Mutations of a Minibinder Against the Bacterial Ribosomal Protein uL22

The target was uL22, a protein of the large subunit of the bacterial ribosome. The binder was a minibinder, a small designed protein. Every structure, contact and binding effect described here is the output of computational models, and none has been tested by experiment.

Target sequence: MEAKAILKQVGIPATKMRQLIDLVRGKPVEEALTILRFSPRPVARDVEKTLRSAISNGINQDEENPVDAEDLYVKAIYADEGRDLKRIRPRARGSADRIRKRHCHLTVVVSDQVN

Starting binder sequence: SEEEEYEEELEELREDVKEMKEETKKAESVTLTNIEQQGDKVMLTFNAKMKDENGKPETIIFTRNGLTEELAIEYVKLLFQ

Folding the sequences together gives this model.
């Protein structure tokens, strides 16, 4: 069994997201949730919610034979570069703000099977 | 101006929706399943019924956060039109 959840267009660079998600890759979901809950990074809340969505997705796939959360682990977790936010706004003083706000997409996959 | 700022936000939103439509274009269905308030922003959650590389059915959950209520409403309208 595999279950996937994707968080689109997170407002941090993919490289920064990878620093956090590398800590939970391959971990049982209970351990991963603990790591994320106690992370001081604000984005950890978003990663935690996405992981919980993947867990809920996995638990709900088969109503007759539901998988226990204790049997789930983070099989894959990765960030892809998203679309950058490019703002060019005329200001009253004639300057233009060229701020490139980087974004990423987060993918979380949980599974109960090692292979 | 506020109108120019809103129009820029709408244009970015249209690009977000275009990307979501492209990623889910082969989905059997896409359903809005949750709207969660997070301060002044909302988080949208969608279930997409898709098929993997082997043709096996799978459900993928997509989440988009950080939108104002107005932009979230527009996101949903554009996605499902």

The site on the target combined a strand running from Lys4 to Gln9, a helical face that included Asp46, Lys49, Ser53 and Asn57, and a basic patch around Arg83 and Arg87. The starting binder met it with two elements. Its first helix carried a row of acids: Glu12, Asp16 and Glu19 formed salt bridges with target Arg83, and Glu23 formed one with target Lys8. Its third strand, residues 59 to 65, lay along the target strand, with backbone hydrogen bonds from Ile61 and Thr63. Glu36, on the binder's first strand, paired with target Lys49. Each trial below was compared with the incumbent, the best design up to that point.

Trial 1. The predicted outcome of leucine in place of Ile60 was a loss of binding to the target, and the starting design remained the incumbent. Ile60, on the third strand, had packed against target Lys4 and Ile6. Leu60 kept only the Lys4 contact, and neighbouring Ile61 lost a backbone hydrogen bond with Lys4. Leucine is as greasy as isoleucine but differently branched, so shape probably mattered here more than polarity.

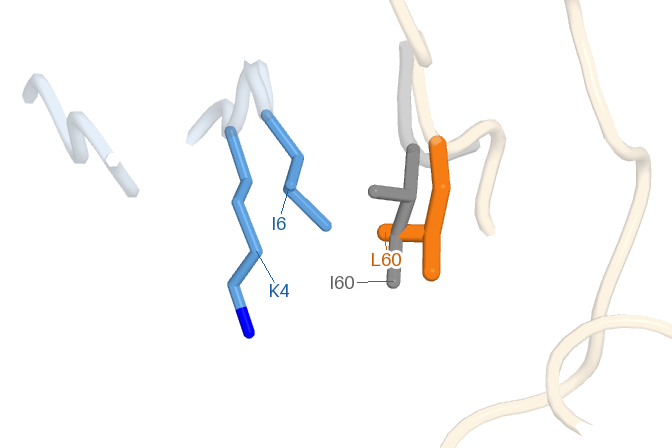
Close-up of leucine in place of Ile60, with target residues Lys4 and Ile6; the old side chain is gray, the new one orange and the target blue. These views use one predicted model apiece and draw its polar contacts as dashes; some don't hold up in repeat predictions, and the text doesn't count them.

Trial 2. As a result of asparagine in place of Glu19 and arginine in place of Glu23, predicted affinity decreased sharply, and the incumbent stood. Both residues lie on the first helix, where Glu19 had bridged to target Arg83 and Glu23 to target Lys8. With the mutations, the model no longer placed either residue reliably. Removing one negative charge and reversing another beside basic target residues probably accounts for the fall, though the two effects cannot be separated.

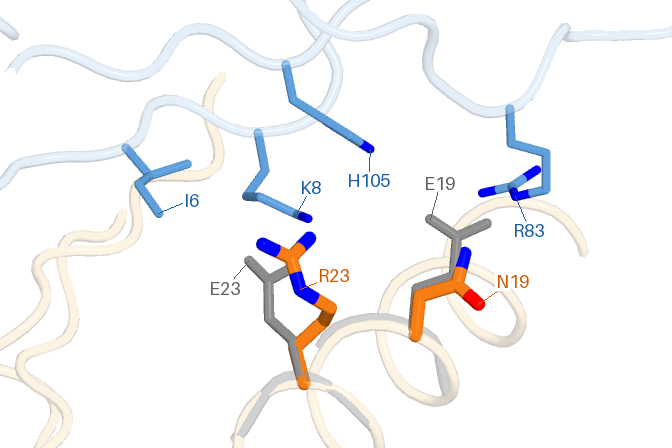
Close-up of asparagine in place of Glu19 and arginine in place of Glu23, laid onto the earlier design's pose, with target residues Ile6, Lys8, Arg83 and His105.

Trial 3. Aspartate in place of Glu8 and tyrosine in place of Ile61 seemed, in the predictions, to diminish affinity, and the incumbent was retained. Asp8, on the first helix, kept the salt bridge with target Arg89. Tyr61, on the third strand, kept its backbone hydrogen bonds with Lys4 and Ile6 and its packing on Ala5, Ser53 and Asn57. The only recorded loss was the packing of the binder's Arg64 on target Lys8. These contacts explain little, although the bulk of tyrosine may have been poorly accommodated.

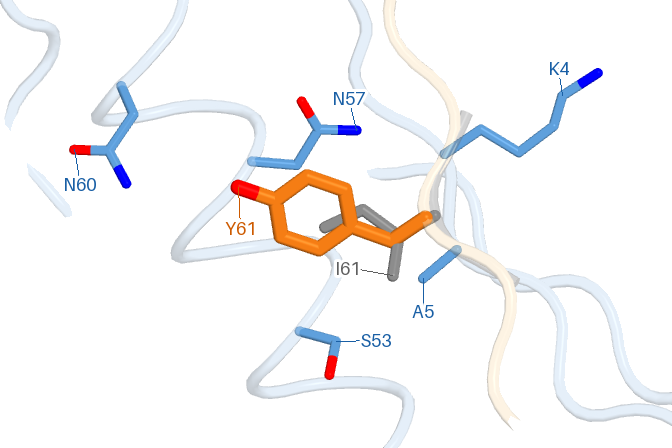
Close-up of tyrosine in place of Ile61, with target residues Lys4, Ala5, Ser53, Asn57 and Asn60.

Trial 4. Once lysine in place of Glu12 and arginine in place of Glu15 were made, the binder was predicted to grip the target far more loosely than the incumbent did, so neither mutation was carried forward. Glu12 had bridged to target Arg83 and Arg87 and packed on Leu85; Glu15 had packed on Arg83. Lys12 only grazed Leu85, Arg15 only grazed Lys86, and the salt bridges of Asp16 and Glu19 with Arg83 disappeared as well. Repulsion between like charges is the likely cause.

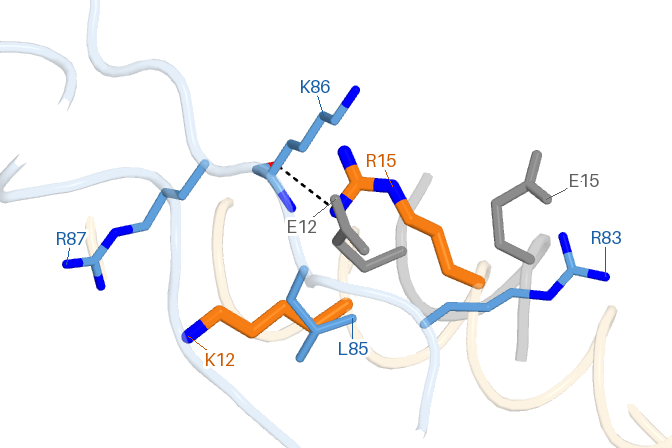
Close-up of lysine in place of Glu12 and arginine in place of Glu15, with target residues Arg83, Leu85, Lys86 and Arg87.

Trial 5. The predicted outcome of methionine in place of Arg64 was a large loss of binding to the target, and the incumbent was unchanged. On the third strand, Met64 packed on target Lys8 and Gln9 just as Arg64 had. The losses lay elsewhere: Glu12 gave up its hydrogen bond and salt bridge with Arg83, and Ile60 its packing on Lys4. Why a change at position 64 should disturb them is not evident from the contacts.

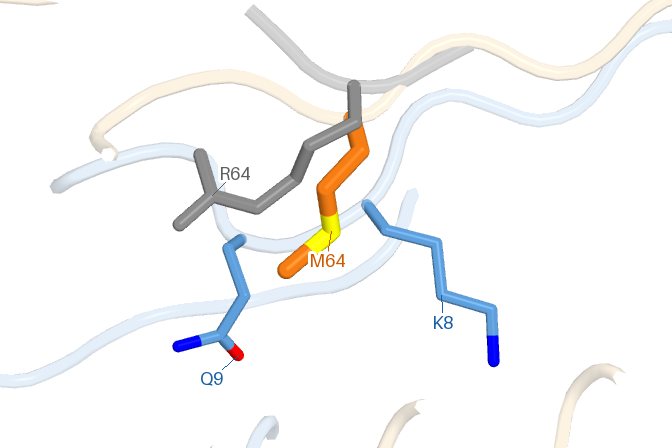
Close-up of methionine in place of Arg64, with target residues Lys8 and Gln9.

Trial 6. As a result of asparagine in place of Thr59, predicted affinity increased, and the mutated design became the incumbent. Position 59 opens the stretch of the third strand that meets the target. Its backbone hydrogen bond to target Asn57 was present before and after, so the listed contacts do not account for the gain. The polar asparagine side chain may simply suit the equally polar Asn57.

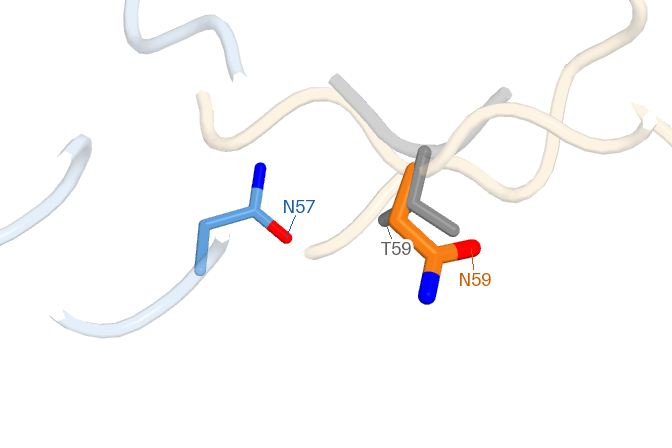
Close-up of asparagine in place of Thr59, with target residue Asn57.

Trial 7. Lysine in place of Glu36 seemed, in the predictions, to diminish affinity, and the incumbent with Asn59 was kept. Glu36, on the first strand, had formed a salt bridge with target Lys49, whereas Lys36 held no lasting contact with the target. Two positive side chains facing each other would be expected to repel, which fits the result.

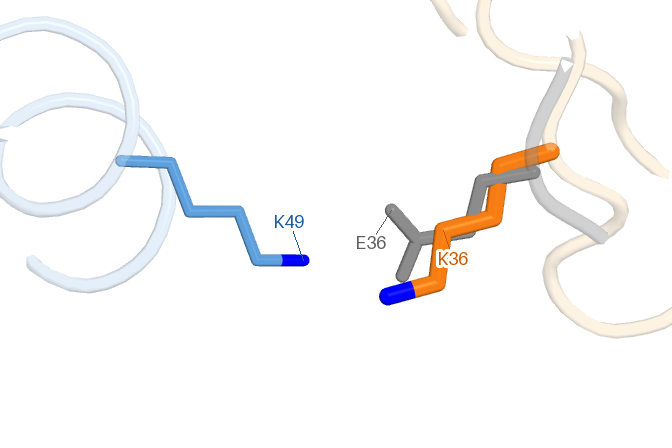
Close-up of lysine in place of Glu36, with target residue Lys49.

Trial 8. Once valine in place of Ile61 and tyrosine in place of Phe62 were made, the binder was predicted to grip the target more tightly than the incumbent did, and both mutations were carried forward. Val61 kept the backbone hydrogen bonds with Lys4 and Ile6 and the packing on Ala5 and Asn57. Tyr62 packed on Ile6 and Lys8, as Phe62 had. Asn59 gained a further hydrogen bond to Asn57, while Glu36 lost its salt bridge with Lys49. The gain may owe something to the new bond, but the pair was not separated.

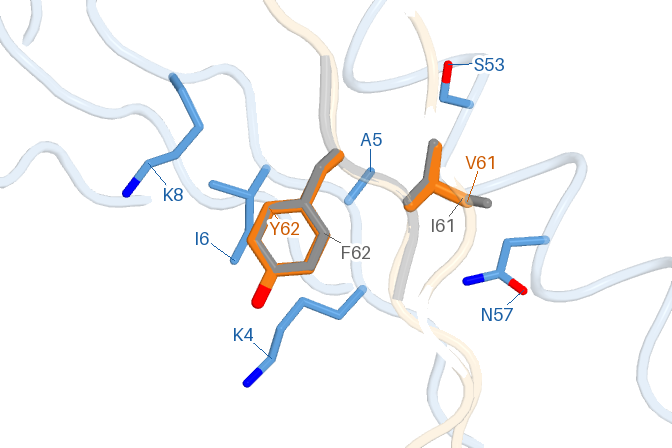
Close-up of valine in place of Ile61 and tyrosine in place of Phe62, with target residues Lys4, Ala5, Ile6, Lys8, Ser53 and Asn57.

Trial 9. The predicted outcome of isoleucine in place of Val61 and methionine in place of Tyr62 was a loss of binding to the target, and the incumbent stayed. Ile61 reproduced the contacts of Val61. Met62 only brushed target Ile6 and Lys8, where Tyr62 had packed firmly, and the added hydrogen bond from Asn59 to Asn57 was lost. The missing aromatic ring at position 62 is a plausible cause, though both mutations were made together.

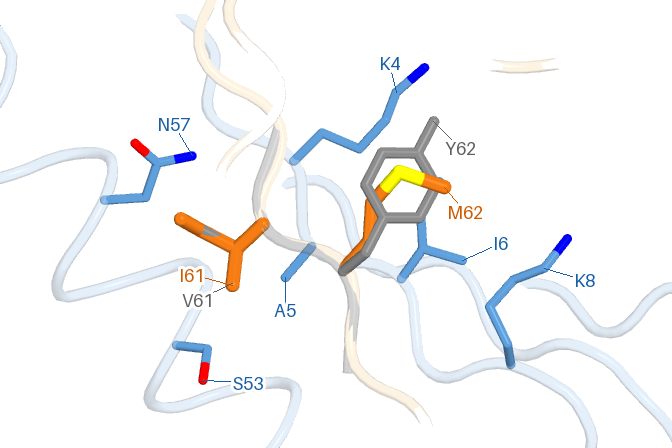
Close-up of isoleucine in place of Val61 and methionine in place of Tyr62, with target residues Lys4, Ala5, Ile6, Lys8, Ser53 and Asn57.

Trial 10. As a result of lysine in place of Glu8 and lysine in place of Asp16, predicted affinity decreased sharply, and the incumbent was not replaced. On the first helix, Glu8 had lightly touched target Arg87 and Asp16 had bridged to Arg83. The model could not settle either lysine in a dependable position. Positive charge facing a basic patch is the probable fault, with the share of each mutation unknown.

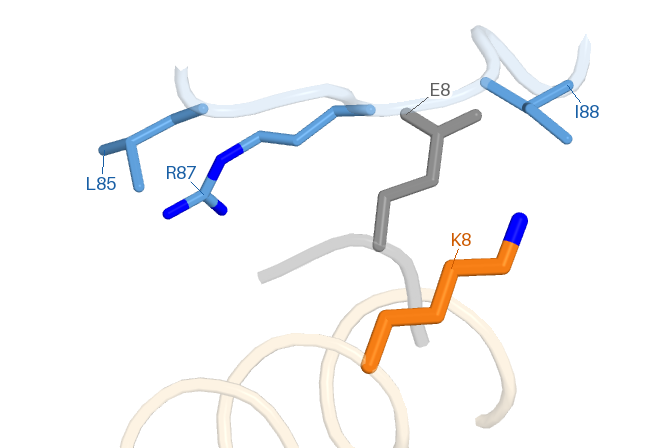
Close-up of lysine in place of Glu8, with target residues Leu85, Arg87 and Ile88.

Trial 11. Tyrosine in place of Glu58 seemed, in the predictions, to diminish affinity, and the incumbent persisted. Glu58, on the third strand, had made slight contact with target Lys4; Tyr58 made no steady contact. Glu36 regained its salt bridge with Lys49, but Asn59 lost its added hydrogen bond to Asn57. Losing a negative charge near Lys4 may have contributed.

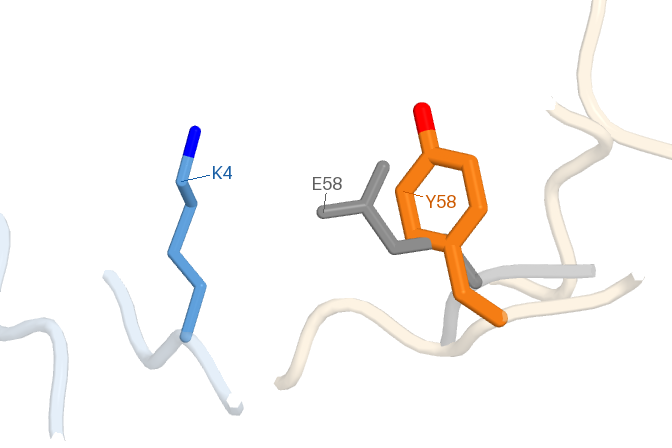
Close-up of tyrosine in place of Glu58, with target residue Lys4.

Trial 12. Once phenylalanine in place of Val61 was made, the binder was predicted to grip the target more loosely than the incumbent did, so Val61 was kept. Phe61 retained the backbone hydrogen bonds with Lys4 and Ile6 and the packing on Ala5 and Asn57, and it also reached Ser53. The added hydrogen bond from Asn59 to Asn57 was lost. The larger ring may have cost more in fit than its extra contact returned.

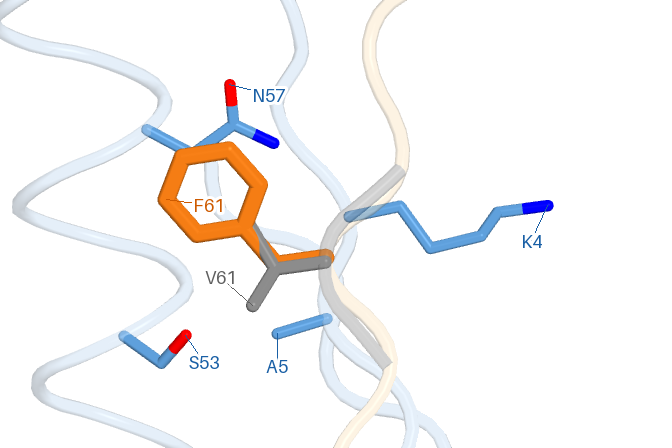
Close-up of phenylalanine in place of Val61, with target residues Lys4, Ala5, Ser53 and Asn57.

Trial 13. The predicted outcome of aspartate in place of Glu8 and histidine in place of Tyr62 was a large loss of binding to the target, and the incumbent remained. Asp8 held no steady contact, and His62 merely skimmed Ile6 and Lys8. Glu12 lost its packing on Leu85 and Asn59 its added bond to Asn57, despite new contacts from Glu12 to Gln9, Glu19 to Lys8 and Asn65 to Leu7. Histidine, smaller and more polar than tyrosine, probably covered the greasy Ile6 less well.

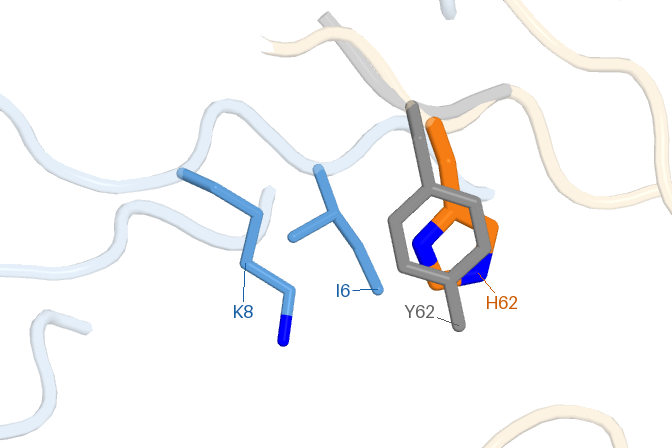
Close-up of histidine in place of Tyr62, with target residues Ile6 and Lys8.

Trial 14. As a result of lysine in place of Thr33 and leucine in place of Thr63, predicted affinity increased, and the double mutant became the incumbent. Thr33, on the first strand, had no steady contact, and Lys33 just touched target Ser56. Leu63 kept the backbone hydrogen bonds with Ile6 and Lys8 and the packing on Leu7, and added Ser53. Glu36 and Met43 both engaged Lys49 again. A greasy side chain against Leu7 is a sensible partial explanation, but the mutations were not tested apart.

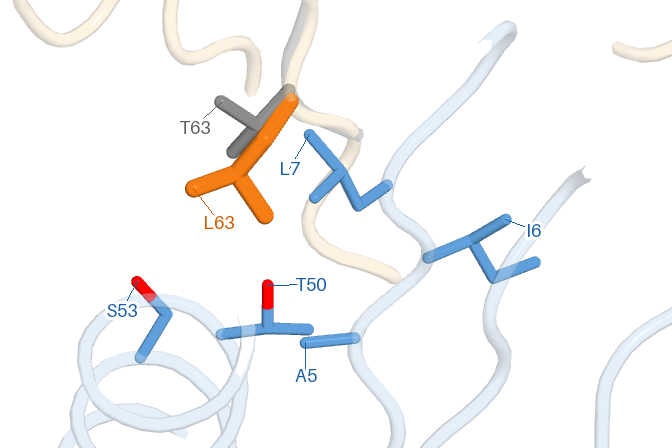
Close-up of leucine in place of Thr63, with target residues Ala5, Ile6, Leu7, Thr50 and Ser53.

Trial 15. Aspartate in place of Glu19 seemed, in the predictions, to leave affinity intact, and the incumbent was retained. Glu19 had bridged to target Arg83, while the shorter Asp19 scarcely reached it, and Glu12 lost its own salt bridge with Arg83. Since the negative charge was preserved, some general attraction to the basic patch may have persisted.

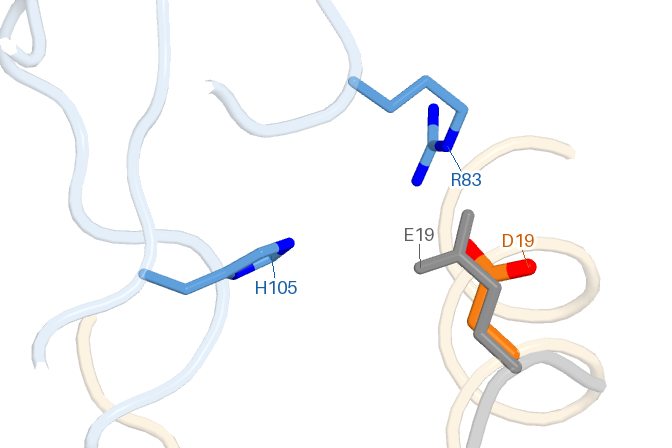
Close-up of aspartate in place of Glu19, with target residues Arg83 and His105.

Trial 16. Once threonine in place of Glu36 and serine in place of Asn65 were made, the binder was predicted to grip the target about as tightly as the incumbent did, and the incumbent was left as it was. Thr36 gave up the salt bridge with Lys49 for a glancing touch. Ser65, on the third strand, kept the hydrogen bond to Asp46 but not the packing on Leu7, while Leu63 gained packing on Thr50. Unlike lysine, neutral threonine would not repel Lys49.

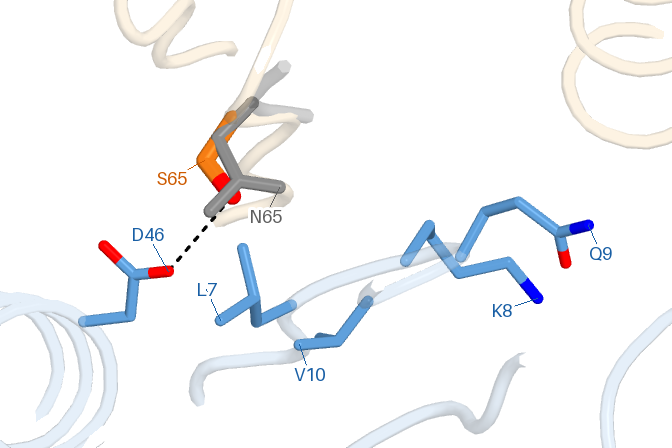
Close-up of serine in place of Asn65, with target residues Leu7, Lys8, Gln9, Val10 and Asp46.

Trial 17. The predicted outcome of threonine in place of Asn59 was no real change in binding to the target, and the incumbent again stood. Thr59 kept the backbone hydrogen bond to target Asn57 but lost the additional hydrogen bond and packing that Asn59 had made there. Those extra contacts therefore appear to have carried little weight in this background.

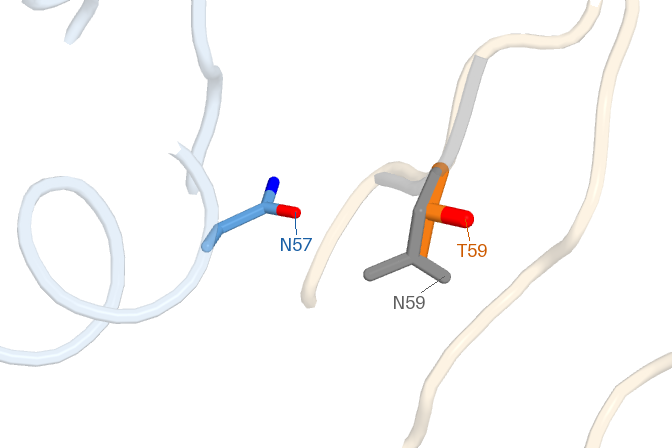
Close-up of threonine in place of Asn59, with target residue Asn57.

The best design overall was the incumbent from Trial 14, which carried Lys33, Asn59, Val61, Tyr62 and Leu63. It was predicted to bind far better than the starting design.

Final binder sequence: SEEEEYEEELEELREDVKEMKEETKKAESVTLKNIEQQGDKVMLTFNAKMKDENGKPENIVYLRNGLTEELAIEYVKLLFQ

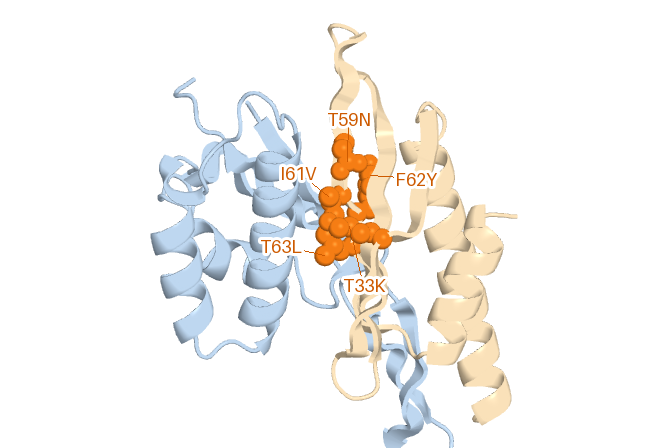
The whole final complex, with the target in pale blue, the binder in pale orange and the side chains that differ from the start as orange spheres.

What the predictions favored on this target was an acidic helix beside a well-fitted strand. Along the helix, positions 12, 15, 16, 19 and 23 faced Arg83, Lys8 and their basic neighbours. Mutations that placed positive charge there were costly in every trial, always in pairs, whereas aspartate served about as well as glutamate at position 19. At position 36, lysine was unfavorable against Lys49, but threonine, tested alongside Ser65, was tolerated, so avoiding positive charge appeared more important than keeping the salt bridge.

Along the strand, the predictions favored isoleucine over leucine at position 60 and compact valine over phenylalanine at 61. Position 62 appeared to want a tyrosine over Ile6 and Lys8; methionine and histidine fared worse, though each came with a second mutation. Leucine at 63 looked suitable against Leu7, with the same reservation. Arginine at 64 was worth keeping, for reasons the contacts left unclear. Asparagine at 59 helped early but was later interchangeable with threonine, and position 65 seemed to accept either asparagine or serine. Preserved contacts alone did not guarantee a good prediction: several mutations kept their own contacts while others were lost elsewhere.